A binder for this site has to satisfy mixed chemistry on a helical surface. Hydrophobic side chains, including a tryptophan, lie close to acidic, basic and hydroxyl groups. Covering the former is generally favorable, but burying the latter costs energy unless new partners replace the water around them.

The target is an ANR family transcriptional regulator from Serratia, possibly just one domain of it: MIKIPYSEAAQRAIQHEKAEEFIQAATFWRIAESFAVKSVNQDWAATRAELCEKRHSLTERLEQLQESASERAKEAAKTKAKKKMAEALKAHIKTTSEEV

The starting binder is a nanobody, numbered sequentially along its chain: QVQLVESGGGSVQAGGSLRLSCAASGYTSSILYMGWFRQAPGKEREGVAALNVGRGSTYYADSVKGRFTVSLDNAKNTVYLQMNSLKPEDTALYYCAAIDPGNIGGPFSGEYSYWGQGTQVTVSA

The two are predicted to dock like this:
Amino acid sequence: MIKIPYSEAAQRAIQHEKAEEFIQAATFWRIAESFAVKSVNQDWAATRAELCEKRHSLTERLEQLQESASERAKEAAKTKAKKKMAEALKAHIKTTSEEV
Amino acid sequence: QVQLVESGGGSVQAGGSLRLSCAASGYTSSILYMGWFRQAPGKEREGVAALNVGRGSTYYADSVKGRFTVSLDNAKNTVYLQMNSLKPEDTALYYCAAIDPGNIGGPFSGEYSYWGQGTQVTVSA
């Protein structure tokens, strides 16, 4: 029975999980799964790998949503600035016409 | 937070049967595994059976294989341990336990996230 490759891979996966490096963690859990001799360890490693894969996907989606929200905020600020500038220009033109 | 409540313990004669129940309540949607452990006086607590809640797969200690069956009622969030052909050496305090994603140790590691208070099983000769 080869115990060292399972335990070593699982420990590497745990270290990556603690560091929130979920792709790397999933990779090492899948390696641990492939080396597991006992079916309970194989099942455990597969379960952890799936959790890490889901955590990574959620992290990416949250980053994409934050990025989209930031882009919408930048466009809203740009529109507000453009409107403020247009209003200032309109006020200036009006003042110039009245002096004439 | 998960709360586990065991029931069904008691005294039986050797060769008899008992069925233990463990009702889970609280934030149960996060549970990955539920399991049964036991501890006899003067001995270390040992894993008896474990069930992967998502896949339905079951795992048993060699000492109980073929005699004990773990099962799950999803509708009631309740895991059962059917114990048949009981022997005096099965006498112990039986604990229900559950793993959530925060537990990294695995189902027979003994480091489960949540534990019940235990229910006594006594098997007389």

All structures and changes in binding here come from computation, not from experiment. Each step makes one mutation in the running best, initially the starting nanobody, and is compared with it. CDR1, CDR2 and CDR3 are the nanobody's binding loops.

## Alanine at 59

Problem: What does Y to A at position 59, in CDR2, do?

Solution: The design ranks worse. The tyrosine lies across the target's S39, V40 and D43, while the alanine variant cannot be placed reliably. A methyl group is probably too small to cover that patch.

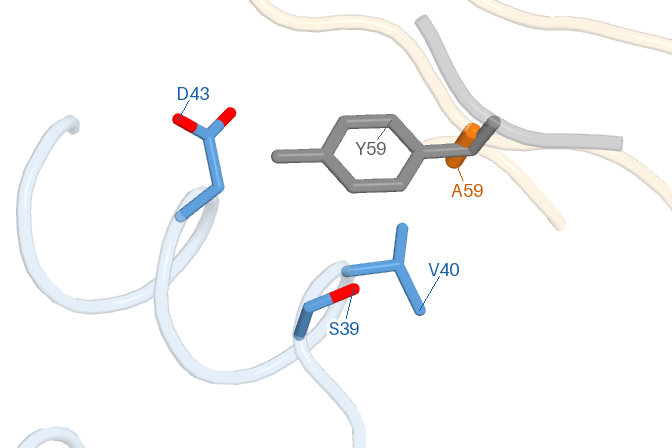
Y to A at position 59 beside the target's S39, V40 and D43, with the old side chain gray, the new one orange and target residues blue. These views use one predicted model apiece and draw its polar contacts as dashes; the text counts only contacts that most of the models share.

## Serine at 32

Problem: How does L to S at position 32, in CDR1, fare?

Solution: It brings a large predicted loss. Leucine rests against the target's T47 and L51, and with serine no dependable binding arrangement emerges. A small hydroxyl side chain seems a poor substitute for that hydrophobic cover.

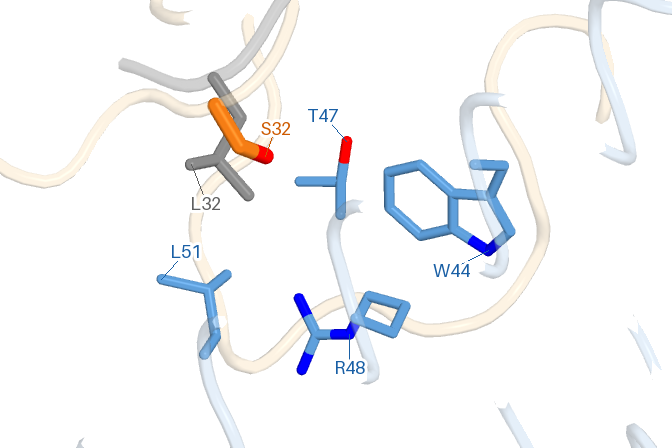
L to S at position 32, with the target's W44, T47, R48 and L51.

## Leucine at 104

Problem: What follows from I to L at position 104, in CDR3?

Solution: This mutation is predicted to tighten binding and enters the running best. Isoleucine touches the target's I14; leucine keeps that contact and also reaches K18. Branching farther from the backbone may let it meet the hydrocarbon part of the lysine.

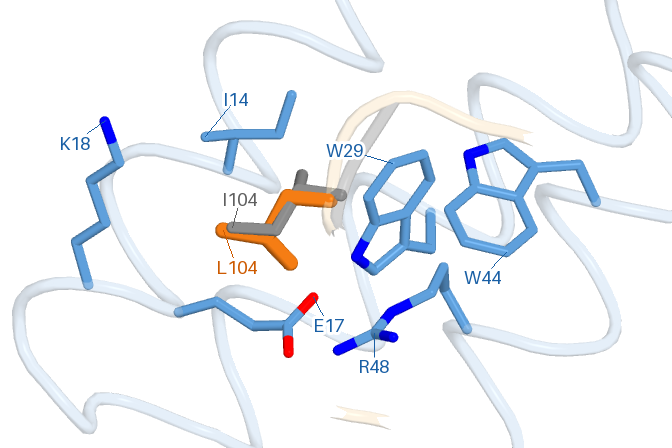
I to L at position 104, with the target's I14, E17, K18, W29, W44 and R48.

## Valine at 59

Problem: What is the effect of Y to V at position 59?

Solution: It is expected to hurt. Valine retains the target's V40 but misses S39 and D43, probably for lack of reach. The binder's Y33 also loses its hydrogen bond and packing with the target's T47, so the effect extends beyond the mutated residue.

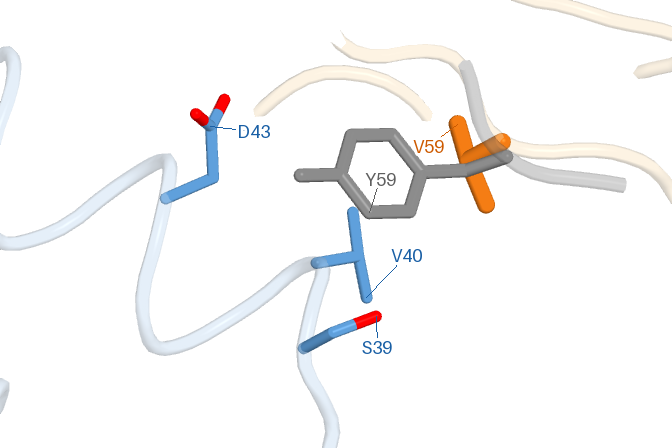
Y to V at position 59, with the target's S39, V40 and D43.

## Lysine at 59

Problem: How does Y to K at position 59 compare?

Solution: The variant ranks far worse. Tyrosine's contacts with the target's S39, V40 and D43 give way to an uncertain placement. Lysine could in principle pair with D43, but a flexible, charged chain apparently cannot stand in for the broad ring.

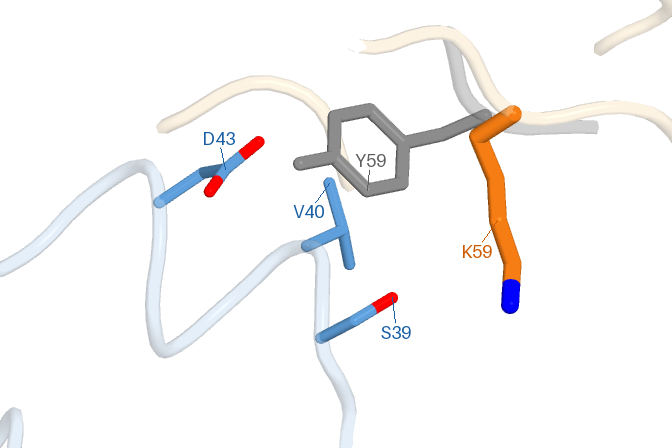
Y to K at position 59, with the target's S39, V40 and D43.

## Tyrosine at 108

Problem: What happens with F to Y at position 108, in CDR3?

Solution: The design is predicted to bind more weakly. Phenylalanine has no consistent target contact at this stage, whereas tyrosine meets the target's K38 and V40. However, the binder's Y33 loses its hydrogen bond and packing with the target's T47. The new contacts may come at the price of a poorer fit elsewhere.

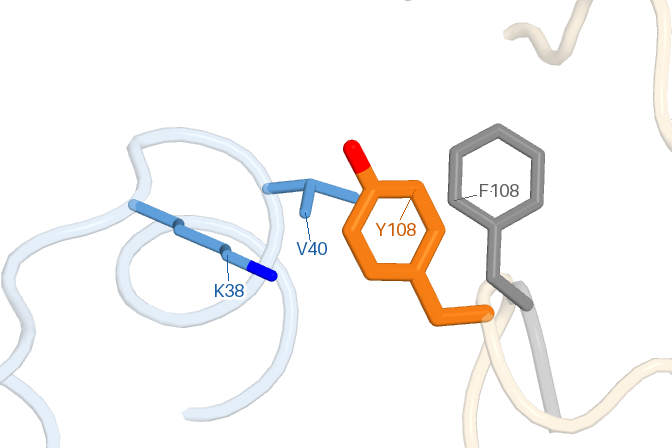
F to Y at position 108, with the target's K38 and V40.

## Glycine at 104

Problem: What does L to G at position 104 do?

Solution: The predicted loss is large. The side chain that lies against the target's I14 and K18 is gone, and the model finds no convincing complex. Glycine leaves that surface uncovered and may also loosen the loop.

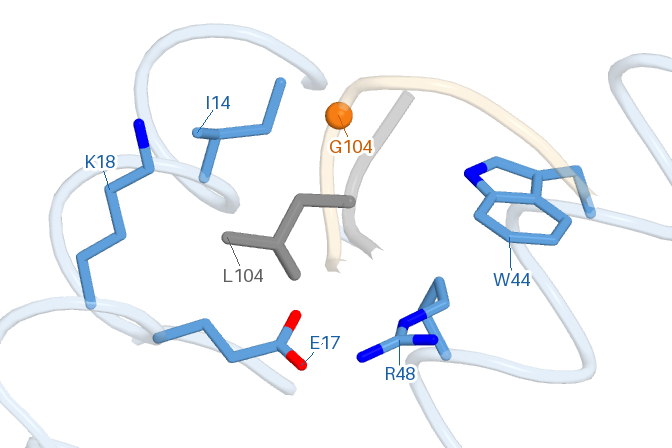
L to G at position 104, with the target's I14, E17, K18, W44 and R48.

## Methionine at 55

Problem: How does R to M at position 55, in CDR2, turn out?

Solution: It is expected to hurt badly. Arginine forms salt bridges with the target's D43 and E50, while the methionine variant has no reliable placement. Methionine is long but neutral, which suggests that the positive charge matters beside these acids.

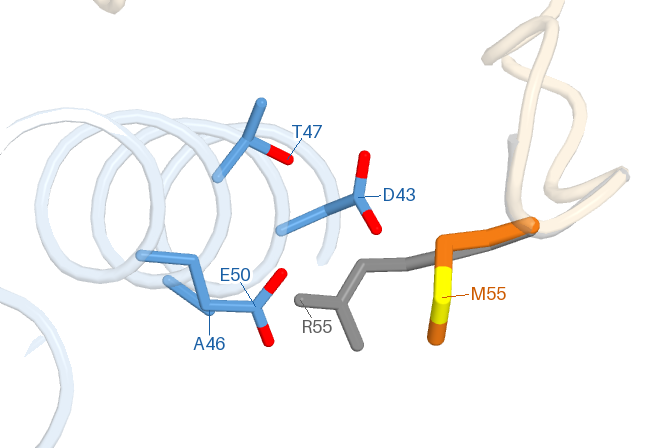
R to M at position 55, overlaid on the earlier design's pose, with the target's D43, A46, T47 and E50.

## Glycine at 99

Problem: What comes of I to G at position 99, in CDR3?

Solution: The design ranks far worse. Isoleucine sits against the target's W44, and with glycine the binding arrangement becomes uncertain. The tryptophan ring likely needs a hydrophobic partner here.

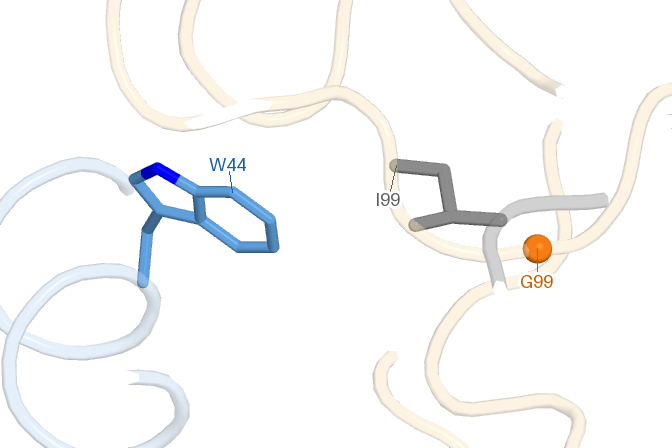
I to G at position 99, overlaid on the earlier design's pose, with the target's W44.

## Methionine at 106

Problem: What is the effect of G to M at position 106, in CDR3?

Solution: Weaker binding is predicted. Glycine only grazes the target's W44, and methionine makes fuller contact with it, so the contacts do not explain the loss. The loop may need glycine's small size or backbone freedom.

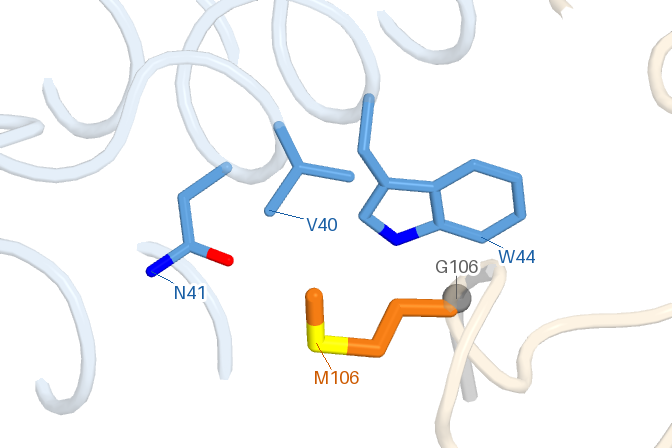
G to M at position 106, with the target's V40, N41 and W44.

## Isoleucine at 59

Problem: How does Y to I at position 59 fare?

Solution: It ranks worse. Like valine, isoleucine keeps the target's V40 and gives up S39 and D43. Hydrophobicity alone seems insufficient: every replacement tried here lacks both tyrosine's ring and its hydroxyl.

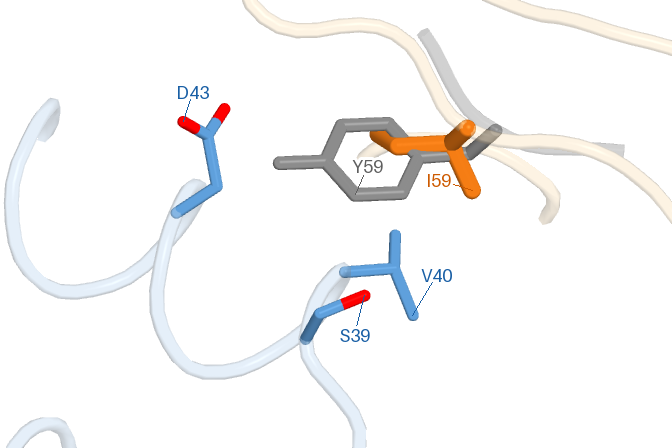
Y to I at position 59, with the target's S39, V40 and D43.

## Valine at 107

Problem: What follows from P to V at position 107, in CDR3?

Solution: Predicted binding is essentially unchanged, and the running best keeps proline. Both residues nestle against the target's V40 and W44. A compact hydrophobic group appears sufficient, even without proline's rigid ring.

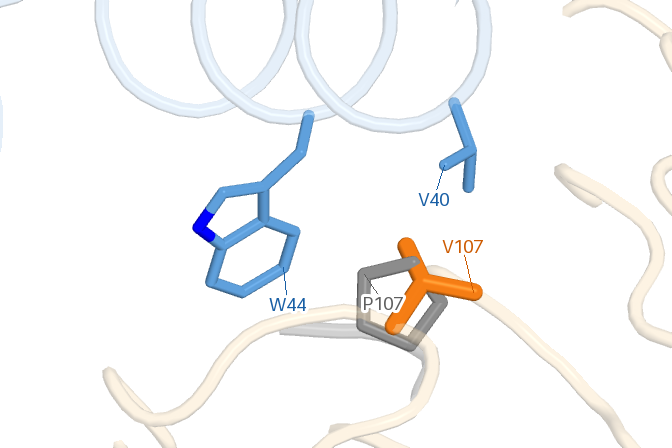
P to V at position 107, with the target's V40 and W44.

## Leucine at 99

Problem: What happens with I to L at position 99?

Solution: This is a predicted gain, and L99 joins L104 in the running best. Both isomers contact the target's W44. Meanwhile, packing against the target's T47 passes from the binder's Y33 to its L32. Leucine's shape may seat the loops better, though the contacts do not settle the cause.

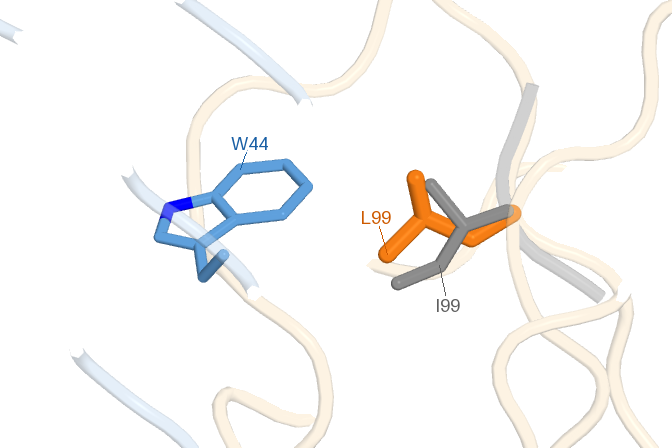
I to L at position 99, with the target's W44.

## Leucine at 106

Problem: How does G to L at position 106 turn out?

Solution: The variant is predicted to bind much more weakly. Leucine presses against the target's W44, which glycine only brushes. But the binder's Y33 loses its hydrogen bond to the target's T47, and the binder's F108 loses a contact it now has with the target's V40. As with methionine, added bulk may disturb the loop's fit.

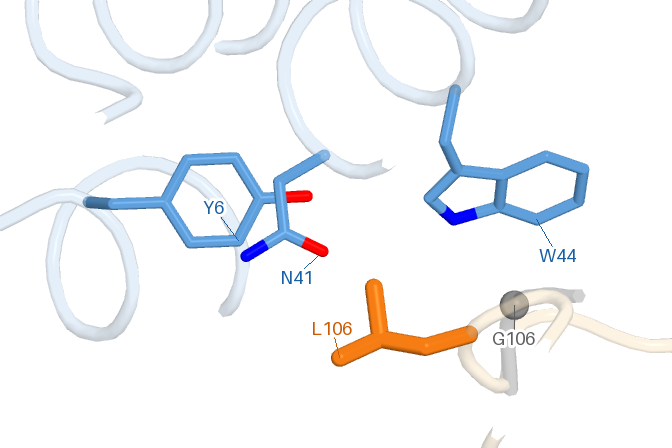
G to L at position 106, with the target's Y6, N41 and W44.

## Phenylalanine at 103

Problem: What does N to F at position 103, in CDR3, do?

Solution: It ranks far worse. Asparagine hydrogen-bonds through its backbone to the target's R48, and the phenylalanine variant yields no trustworthy complex. Any residue has that backbone, so the contact alone does not explain the result. Asparagine may support a loop shape that the bulky ring disfavors.

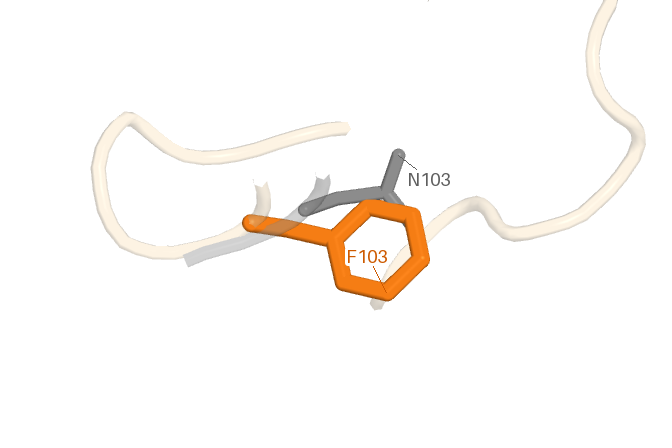
N to F at position 103, overlaid on the earlier design's pose, with no target residue near enough to draw.

## Threonine at 99

Problem: What comes of L to T at position 99?

Solution: A large loss is predicted. Leucine lies against the target's W44, but threonine makes no lasting target contact, and the binder's L32 comes away from the target's T47. Threonine is probably too short and polar, consistent with the glycine result.

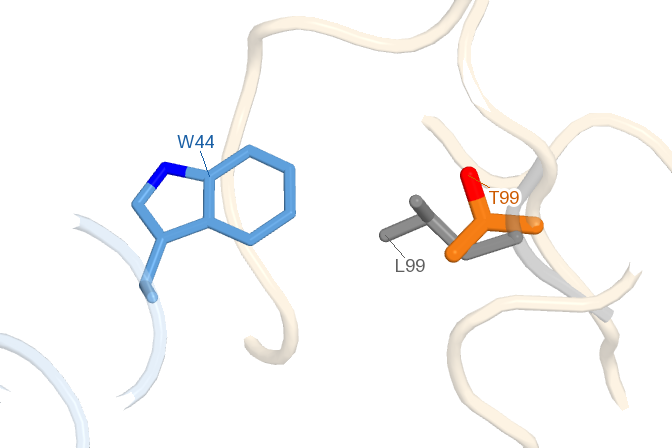
L to T at position 99, with the target's W44.

## Phenylalanine at 33

Problem: How does Y to F at position 33, in CDR1, compare?

Solution: It ranks about the same, so tyrosine stays. Phenylalanine keeps the ring contact with the target's W44 but drops the hydrogen bonds to D43 and T47. Those bonds may do little more than repay the cost of removing water from the hydroxyl. Their loss in earlier steps may therefore signal a shifted fit without causing the poorer ranking.

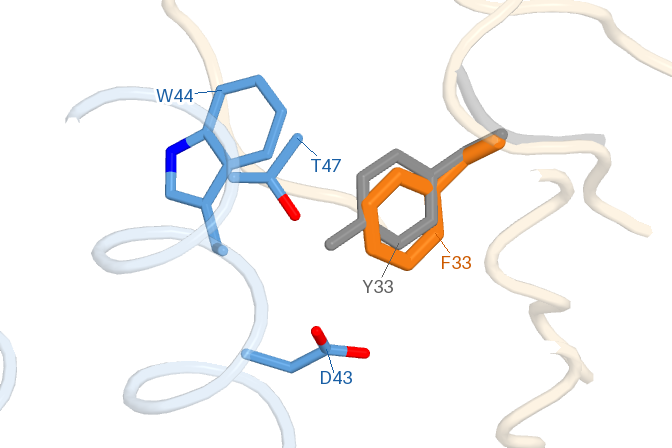
Y to F at position 33, with the target's D43, W44 and T47.

## The resulting design

The best design overall carries I to L at positions 99 and 104: QVQLVESGGGSVQAGGSLRLSCAASGYTSSILYMGWFRQAPGKEREGVAALNVGRGSTYYADSVKGRFTVSLDNAKNTVYLQMNSLKPEDTALYYCAALDPGNLGGPFSGEYSYWGQGTQVTVSA

It ranks far better than the start, and its predicted interface is moderately confident.

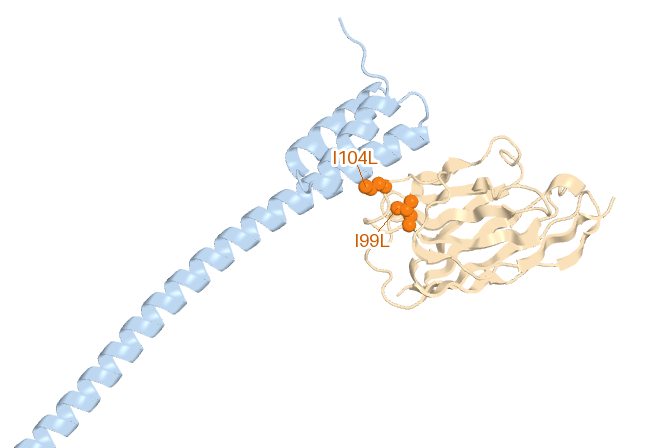
The whole final complex, with the target pale blue, the binder pale orange and the side chains that differ from the start as orange spheres.

## What this target wants

The predictions favor well-shaped hydrophobic side chains: leucine at binder position 99 against the target's W44, at 104 against I14 and K18, and at 32 against T47 and L51. Binder position 107 accepts proline or valine beside the target's V40 and W44, and position 33 accepts tyrosine or phenylalanine against W44.

Around the target's D43, they favor the binder's R55, which also pairs with E50, and its Y59, which also spans S39 and V40. The binder's N52 and S57 hydrogen-bond to D43 too, and its P101 backbone to the target's R48, but these positions are untested.

The predictions argue against small or polar replacements at binder positions 32, 99 and 104, removing the charge at 55, and trading Y59 for an aliphatic residue or lysine. They also favor keeping the binder's N103, G106 and F108, where the larger side chains tried all rank worse, even when they add contact with the target.